# Shaping a minibinder against a bacterial TOBE domain protein

The binder covers a patch of strands and neighbouring loops on its target, a bacterial TOBE domain protein. This surface mixes aliphatic and aromatic side chains with acidic residues, lysines and exposed backbone groups.

Target sequence: MKLSARNQLTGVIELVEQGQVNSEIYVKLNSGYTIVSVITNNAVKNLDLKIDDIVTVIFKSSCVLITTDVSLNISARNKLQGSVENIYLGSVTAEVEIDIGNKERVIAVITASSIKNLHIKIGNSVSAIIKATDVMIGK

The starting design is a 69-residue minibinder that meets the target with two helices and the loop between them.

Starting sequence: DRLAELRAEHQEFYNQIRDVFHARDARQAAAGDTGPSTFNAGEQVLYDAAKREYRRTGREVEAEERRQQ

A model of the two together, with the target as the first chain:
């Protein structure tokens, strides 16, 4: 897909759970993690999303939070554990590439000060946190 | 009605798939597990079994819909 969003991960739909206005789409990634997307029922219908469909999970690098706290309890539905593979440090922001297993990566863009304050270094274990409402599905 | 019976069976297996996801969520919540969402071995077995029946009954529904066209 040709999109400005830096994260485009291939996966297989495990469940489509319809609510009144929105649906939760559960997608199994190559890493083995399940990621959840919340999209409108109209989007589900228009894309004809079904169990076993191969889809692209899409989210911006700016929507990815990084934590080193494994016990962090927040409302965001997606927590993907991995290790820091690369850091591209700028003066204001840093791009962090996180290996989440099976050669699958998540890209985050956070402030340069956050790199320092959280002591984020290549090889460290971190969690990538993404809200389900920030995850788009492409078919 | 044959189609109605097939659709009900298909829905039942969809519900079984959904129930595995709810059981996983309940298990992780009870354990205070705030980590990644993944099935344990038992949940994976139940999911795979329910999905196999969901696929089978889905094909039966589609075949009957085509027969009645």
């Amino acid at each position: 897909m040709k999109l400005s969003a830096r994260n485009q991960l291939t996966g297989v739909i495990e469940l489509v759970e319809q609510g009144q206005v929105n649906s939760e789409i559960y997608v199994k990634l190559n890493s083995g993690y399940t990621i959840v997307s919340v999209i409108t029922n109209n989007a589900v219908k228009n894309l004809d999303l079904k169990i076993d469909d191969i889809v692209t999970v899409i989210f911006k690098s700016s929507c990815v939070l990084i934590t080193t706290d494994v016990s962090l309890n927040i409302s965001a539905r997606n927590k993907l554990q991995g290790s820091v593979e690369n850091i591209y440090l700028g003066s204001v922001t840093a791009e962090v590439e996180i290996d989440i297993g099976n050669k699958e990566r998540v890209i985050a863009v956070i402030t340069a000060s956050s790199i320092k304050n959280l002591h984020i270094k290549i090889g460290n274990s971190v969690s990538a946190i993404i809200k389900a409402t920030d995850v788009m599905i492409g078919k | 009605d044959r189609l109605a019976e097939l659709r009900a069976e298909h829905q039942e297996f969809y519900n079984q798939i959904r129930d595995v996801f709810h059981a996983r969520d309940a298990r992780q919540a009870a354990a205070g597990d705030t980590g990644p969402s993944t099935f344990n071995a038992g949940e994976q077995v139940l999911y795979d079994a329910a999905k196999r029946e969901y696929r089978r009954t889905g094909r039966e529904v589609e075949a009957e819909e085509r027969r009645q066209q």

On helix 1, binder Y14, R18, F21 and H22 face the target strand running from E14 to E17, and F21 also reaches target Y26. In the loop, binder T34, P36 and S37 lie near target Y33, T34 and the stretch from V70 to Q81. On helix 2, binder Y47 meets target E14, while K51, Y54 and R55 gather around target I51 and D52.

All structures and binding outcomes here are computer predictions, not measurements. Each mutant makes one substitution in the current lead, the best design so far, and replaces it only if predicted to be better.

## 1. Y to R at position 14

Problem: What happens when a flexible, positive side chain replaces this aromatic ring on helix 1?

Solution: Predicted affinity is lower. Binder Y14 rests against target L15 and hydrogen bonds to the backbone of target V16, whereas arginine only grazes these residues and target Q18. Binder S37 and Y47 also lose their hydrogen bonds to the target backbone, so the disturbance seems to spread.

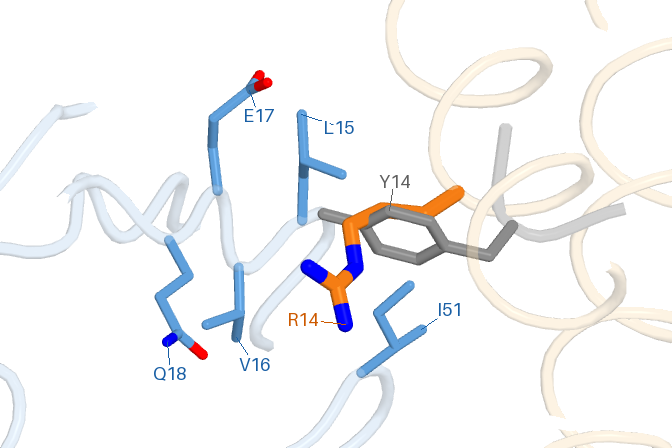
Y to R at position 14, with the old side chain in gray, the new one in orange, and target L15, V16, E17, Q18 and I51 in blue. The close-ups each come from a single predicted structure, whose polar contacts are dashed; some don't hold up in repeat predictions, and the text doesn't count them.

## 2. T to N at position 34

Problem: How does the binder loop respond to an amide in place of a branched alcohol?

Solution: The substitution is expected to help, and this mutant becomes the current lead. Threonine hydrogen bonds to the backbone of target V70 and L72. Asparagine bonds to that of S71 instead, while keeping the contact with target N73 and the backbone hydrogen bond to target K79. Its longer reach may suit this stretch of target backbone.

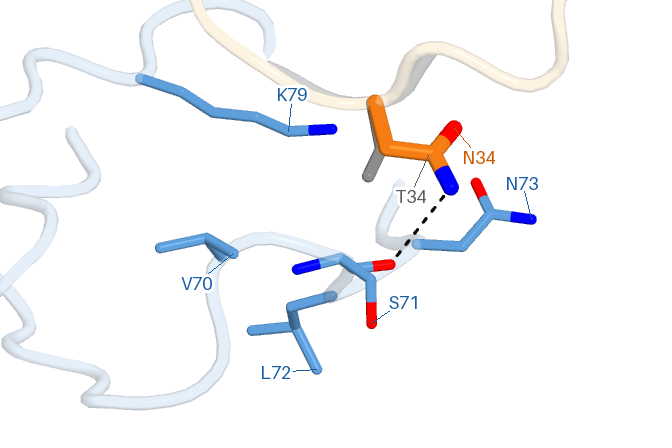
T to N at position 34, beside target V70, S71, L72, N73 and K79.

## 3. Y to L at position 47

Problem: What follows when leucine replaces this tyrosine on helix 2?

Solution: The change is predicted to be deleterious. Tyrosine lies against target E14 and hydrogen bonds to its backbone, while the shorter, nonpolar leucine finds no lasting partner. Binder N34 also loses its hold on target S71, N73 and K79, which may add to the cost.

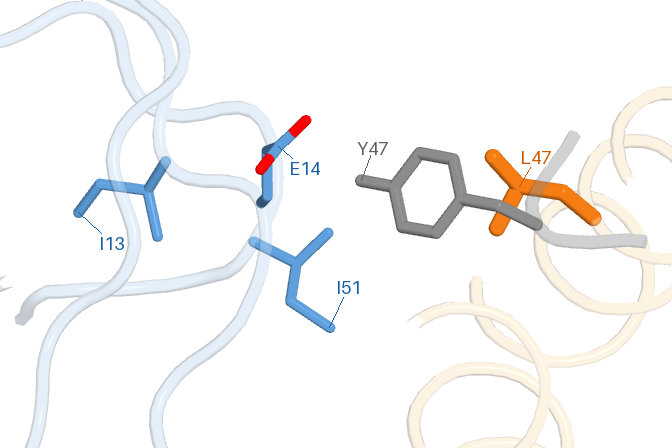
Y to L at position 47, with target I13, E14 and I51.

## 4. R to N at position 18

Problem: How does a shorter, neutral side chain fare at this helix 1 site?

Solution: It is expected to hurt. Arginine lies along target E17, but asparagine makes only glancing contact with target L15 and E17. Length probably matters, and a positive charge may also suit the acidic neighbour.

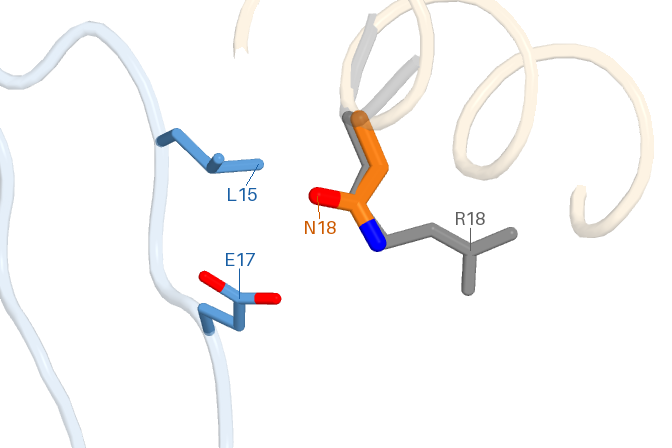
R to N at position 18, near target L15 and E17.

## 5. N to D at position 34

Problem: What does a negative charge do here in the loop, with shape almost unchanged?

Solution: Predicted affinity falls. Asparagine's interactions with target S71, N73 and K79 dwindle to a faint touch on K79. A likely reason is that the amide can donate a hydrogen bond to a backbone carbonyl, which a carboxylate cannot.

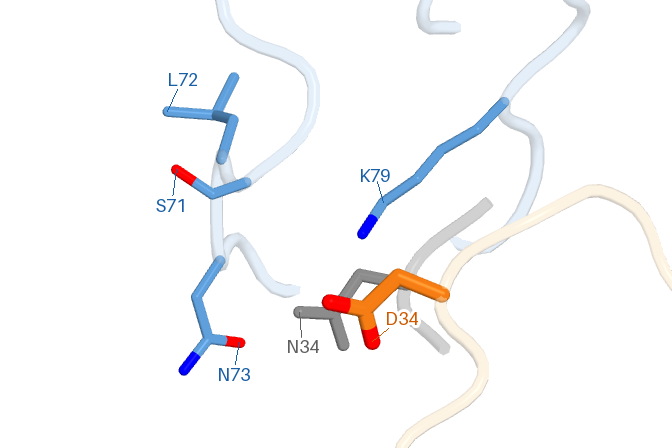
N to D at position 34, with target S71, L72, N73 and K79.

## 6. S to P at position 37

Problem: What is the effect of stiffening the binder loop with proline?

Solution: The effect is predicted to be deleterious. In the current lead, serine only brushes target Y33 and T34, and proline brushes T34 alone, so the contacts explain little. Proline restricts the backbone and removes its NH group, which may disfavor the shape this loop needs.

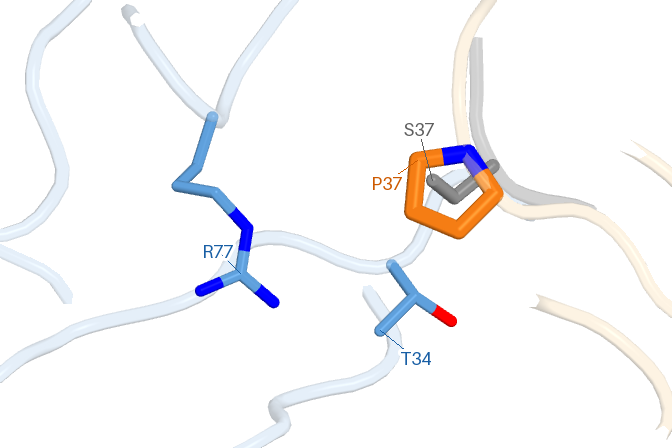
S to P at position 37, with target T34 and R77.

## 7. N to Y at position 34

Problem: How does a large aromatic residue compare with the loop's asparagine?

Solution: It is predicted to be neutral, so asparagine stays. Tyrosine gives up the hydrogen bond to target S71 but preserves the contact with target N73 and the backbone bond to target K79. Its broad ring may make up for the missing bond.

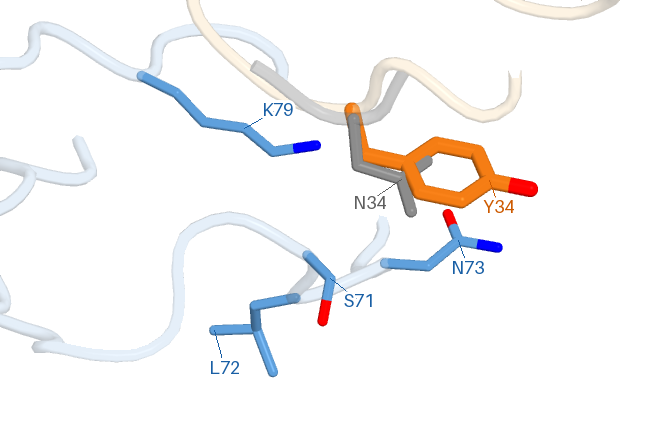
N to Y at position 34, beside target S71, L72, N73 and K79.

## 8. Y to R at position 54

Problem: What happens when this helix 2 tyrosine gives way to a charged residue?

Solution: Predicted affinity is far lower. Tyrosine sits against target I51, and with arginine the binder can no longer be placed reliably, so its new contacts are unknown. A charged group is plausibly a poor cover for the nonpolar isoleucine.

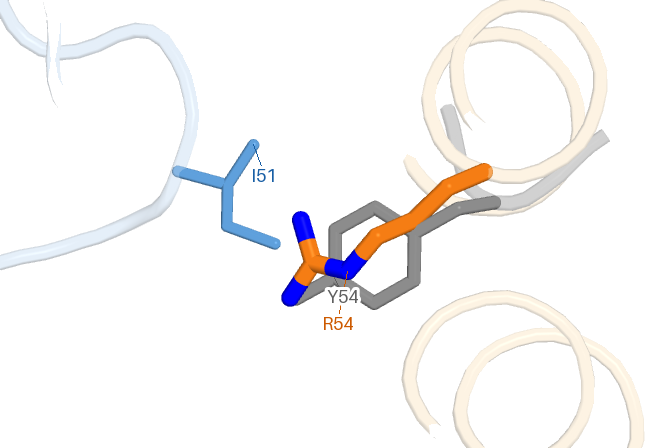
Y to R at position 54, with target I51.

## 9. K to L at position 51

Problem: What comes of trading a positive charge on helix 2 for a hydrophobic side chain?

Solution: The trade is predicted to be beneficial, and leucine is carried forward. Binder K51 leans on target I51 and D52 and forms a salt bridge with D52, while leucine only skims them. The contacts do not explain the gain. Exposed salt bridges are often worth little, and leucine may support the helix.

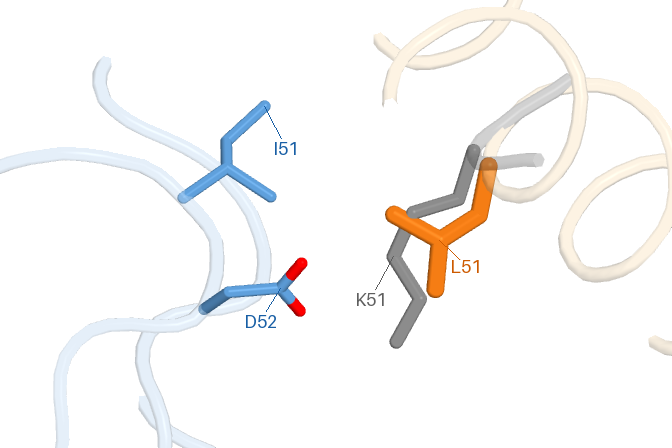
K to L at binder position 51, near target I51 and D52.

## 10. Y to H at position 14

Problem: How does a smaller, more polar ring perform on helix 1?

Solution: It is expected to hurt. Histidine keeps the hydrogen bond to the backbone of target V16 but lacks the packing that tyrosine now has with target L15 and I51. Binder R18 picks up contact with L15, apparently too little to replace that nonpolar surface.

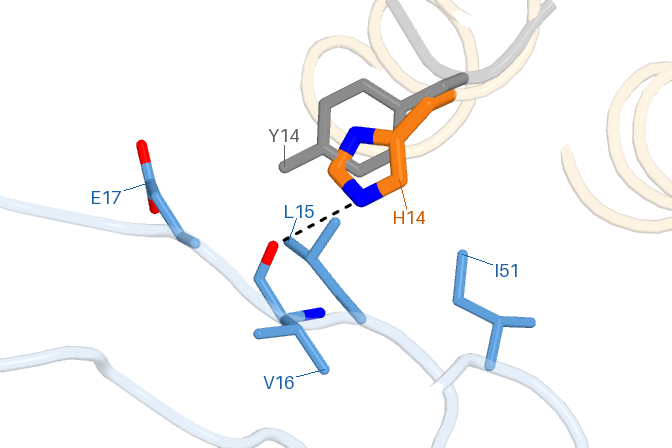
Y to H at position 14, with target L15, V16, E17 and I51.

## 11. N to S at position 34

Problem: What does a small hydroxyl side chain do at this loop position?

Solution: Predicted affinity is lower. The backbone hydrogen bond to target K79 survives, but the bond to target S71 and the packing with S71 and N73 disappear. Serine is probably too short to reach them.

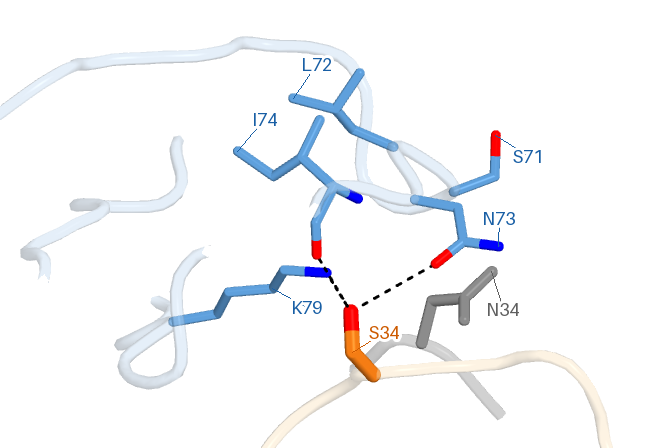
N to S at position 34, beside target S71, L72, N73, I74 and K79.

## 12. Y to M at position 54

Problem: How does a flexible hydrophobic chain compare with this ring on helix 2?

Solution: It is predicted to be strongly deleterious. Methionine still lies against target I51, and binder R18, P36 and T38 gain contacts with target L15, K79 and Y33, respectively. These contacts do not account for the drop, though the outcome suggests that hydrophobicity alone cannot stand in for tyrosine.

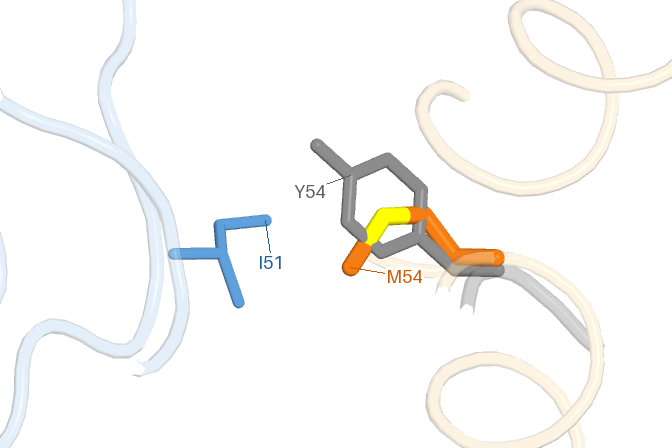
Y to M at position 54, next to target I51.

## 13. Y to N at position 14

Problem: What happens when a small amide takes this place on helix 1?

Solution: Predicted affinity drops sharply. Tyrosine's packing with target L15 and I51 and its hydrogen bond to target V16 all fade to marginal contact, although binder R18 gains contact with L15. Histidine at least keeps the hydrogen bond, which may be why it costs less.

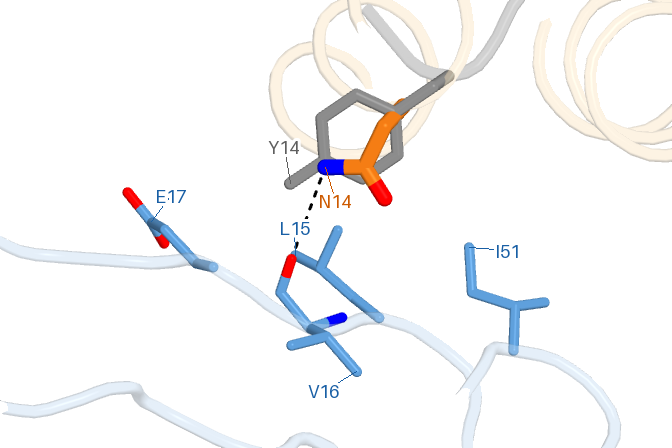
Y to N at position 14, with target L15, V16, E17 and I51.

## 14. G to S at position 35

Problem: What is the effect of giving this loop glycine a side chain?

Solution: The substitution is expected to hurt. Glycine lightly touches target V70 and K79, and serine is just as peripheral at R77 and K79. However, binder N34 leaves target N73 and K79 for hydrogen bonds with target I74, S75 and R77, and binder P36 comes off target Y33. Glycine may permit a more favorable loop shape.

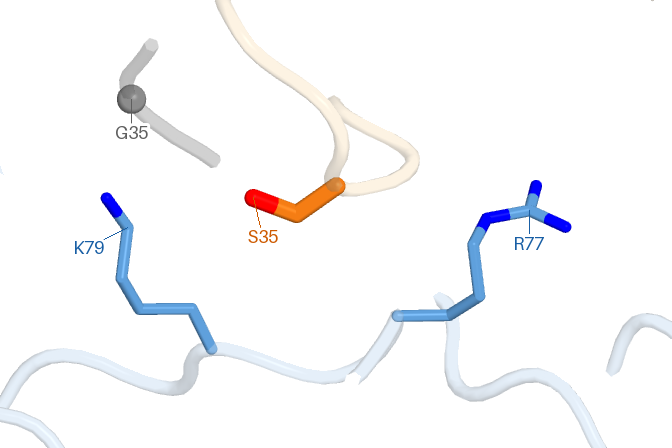
G to S at position 35, with the old binder laid onto the new pose beside target R77 and K79.

## 15. Y to I at position 47

Problem: How does a beta-branched aliphatic residue fare here on helix 2?

Solution: Predicted affinity is lower. Tyrosine rests on target E14, while isoleucine, like leucine earlier, makes no persistent contact with the target. Both may lack the reach that this pose calls for.

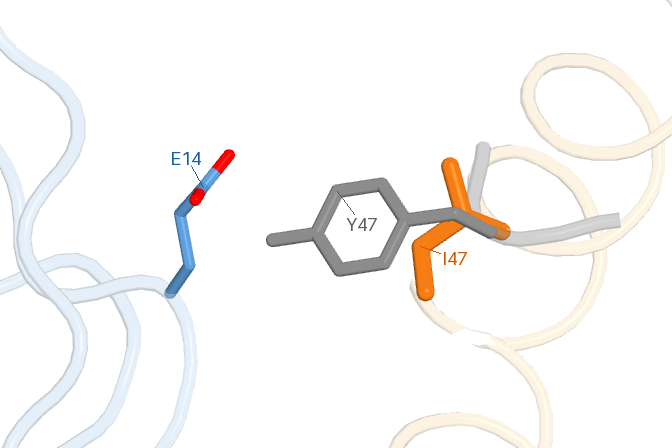
Y to I at position 47, near target E14.

## 16. F to I at position 21

Problem: What follows when a beta-branched aliphatic residue replaces this ring on helix 1?

Solution: Predicted affinity is far higher, and this mutant becomes the current lead. Isoleucine meets target E14, L15 and Y26, just as phenylalanine does. Around it, binder R18 gains contact with target L15, and binder R24 forms a salt bridge with target E14, although it also nears the positive target K28.

The smaller side chain may let helix 1 settle more snugly on the strands. The gain comes even though binder N34 releases target N73 and K79 and binder Y47 eases off target E14.

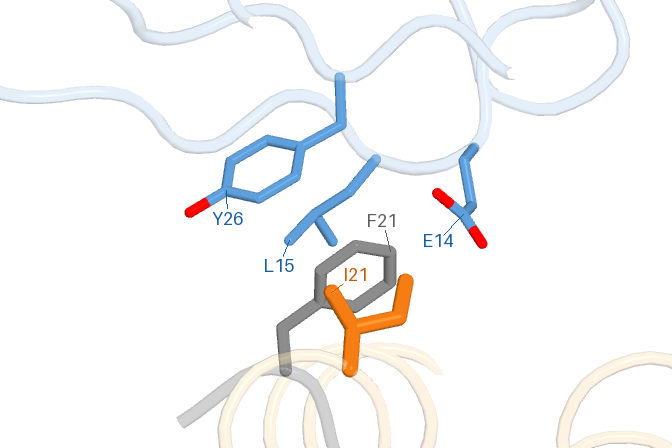
F to I at position 21, with target E14, L15 and Y26.

## 17. Y to H at position 47

Problem: What does a smaller, polar ring do at this helix 2 site?

Solution: Predicted affinity is about the same, and tyrosine stays. It now only grazes target E14, so there is probably little to lose when histidine makes no stable contact.

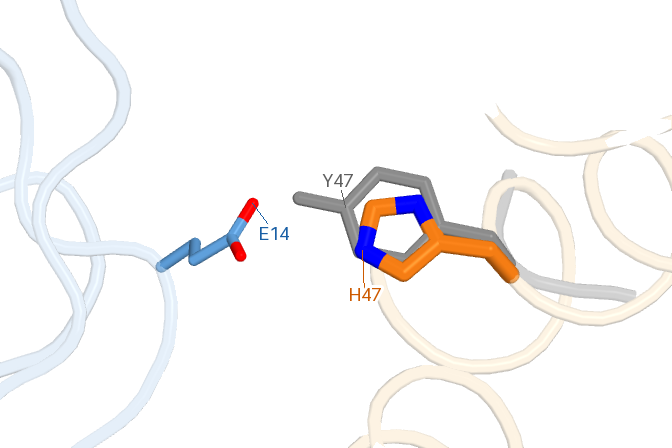
Y to H at position 47, near target E14.

## 18. Y to H at position 14

Problem: How does this helix 1 substitution fare with isoleucine at binder position 21?

Solution: This time it is predicted to be neutral, and tyrosine is retained. Histidine again keeps the hydrogen bond to target V16 and lacks the packing with target L15, but now it holds on to target I51. That contact may explain the tolerance, and it shows why an outcome should be read against the design in which it arises.

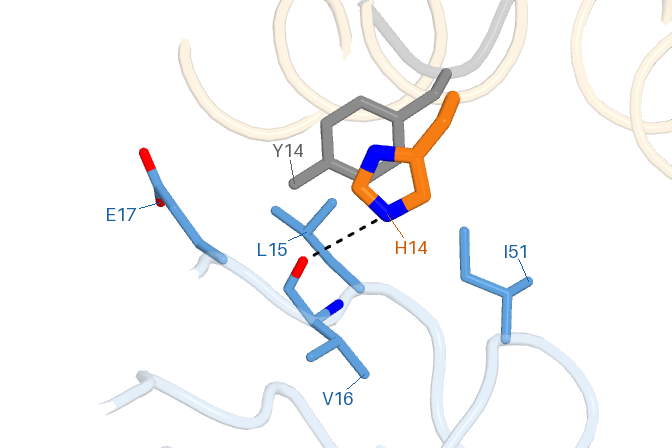
Y to H at position 14, beside target L15, V16, E17 and I51.

## 19. Y to E at position 54

Problem: What happens with an acidic side chain at this place on helix 2?

Solution: It is expected to hurt. Glutamate scarcely reaches target I51, which tyrosine covers. A new salt bridge between binder E62 and target K50 may soften the loss, but does not cancel it.

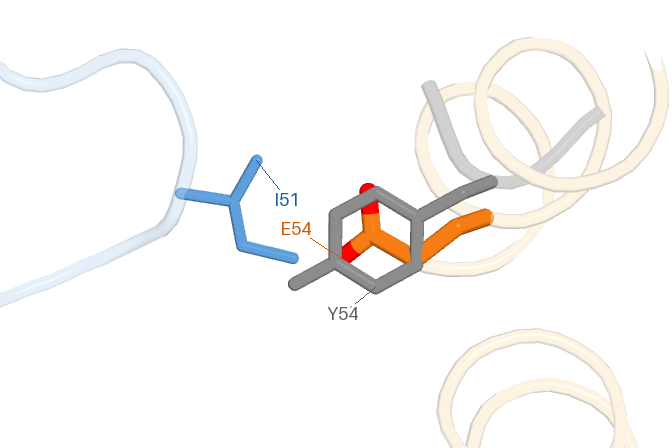
Y to E at position 54, with target I51.

## What the target wants from a binder

The best design is mutant 16, which combines T to N at position 34, K to L at position 51 and F to I at position 21. Its predicted affinity is far higher than that of the starting design, and its interface is modelled with confidence.

Final sequence: DRLAELRAEHQEFYNQIRDVIHARDARQAAAGDNGPSTFNAGEQVLYDAALREYRRTGREVEAEERRQQ

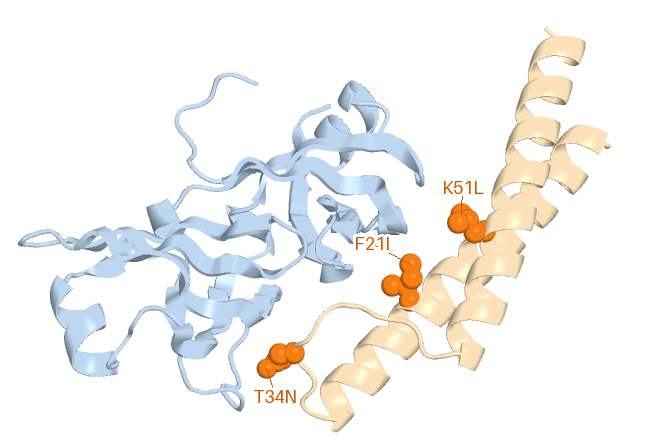
The final complex, with the target in pale blue, the binder in pale orange and the side chains that differ from the start as orange spheres.

Along the target strand from E14 to E17, the predictions favor a closely fitted helix, with isoleucine rather than phenylalanine at binder position 21. Binder position 14 does best with a ring that hydrogen bonds to the backbone of target V16 and reaches nearby nonpolar side chains. Tyrosine does this, and histidine matches it only alongside binder I21. Arginine is preferred to asparagine at binder position 18. Binder H22 and R24 add polar contacts with target E17 and E14, though neither is tested by substitution.

Around target I51, the predictions favor nonpolar cover, supplied by binder Y14, I17 and Y54. Tyrosine at position 54 outperforms every replacement tried. Leucine is preferred to lysine at binder position 51, with binder R55 still providing a salt bridge to target D52. Binder position 47 favors tyrosine over aliphatic residues in the earlier leads and accepts histidine in the final one.

In the binder loop, which ends up against target G32, Y33 and T34, the predictions favor asparagine or tyrosine at position 34, glycine at 35 and serine at 37. They argue against aspartate or serine at 34, serine at 35 and proline at 37, and most strongly against giving up the rings at binder positions 14 and 54.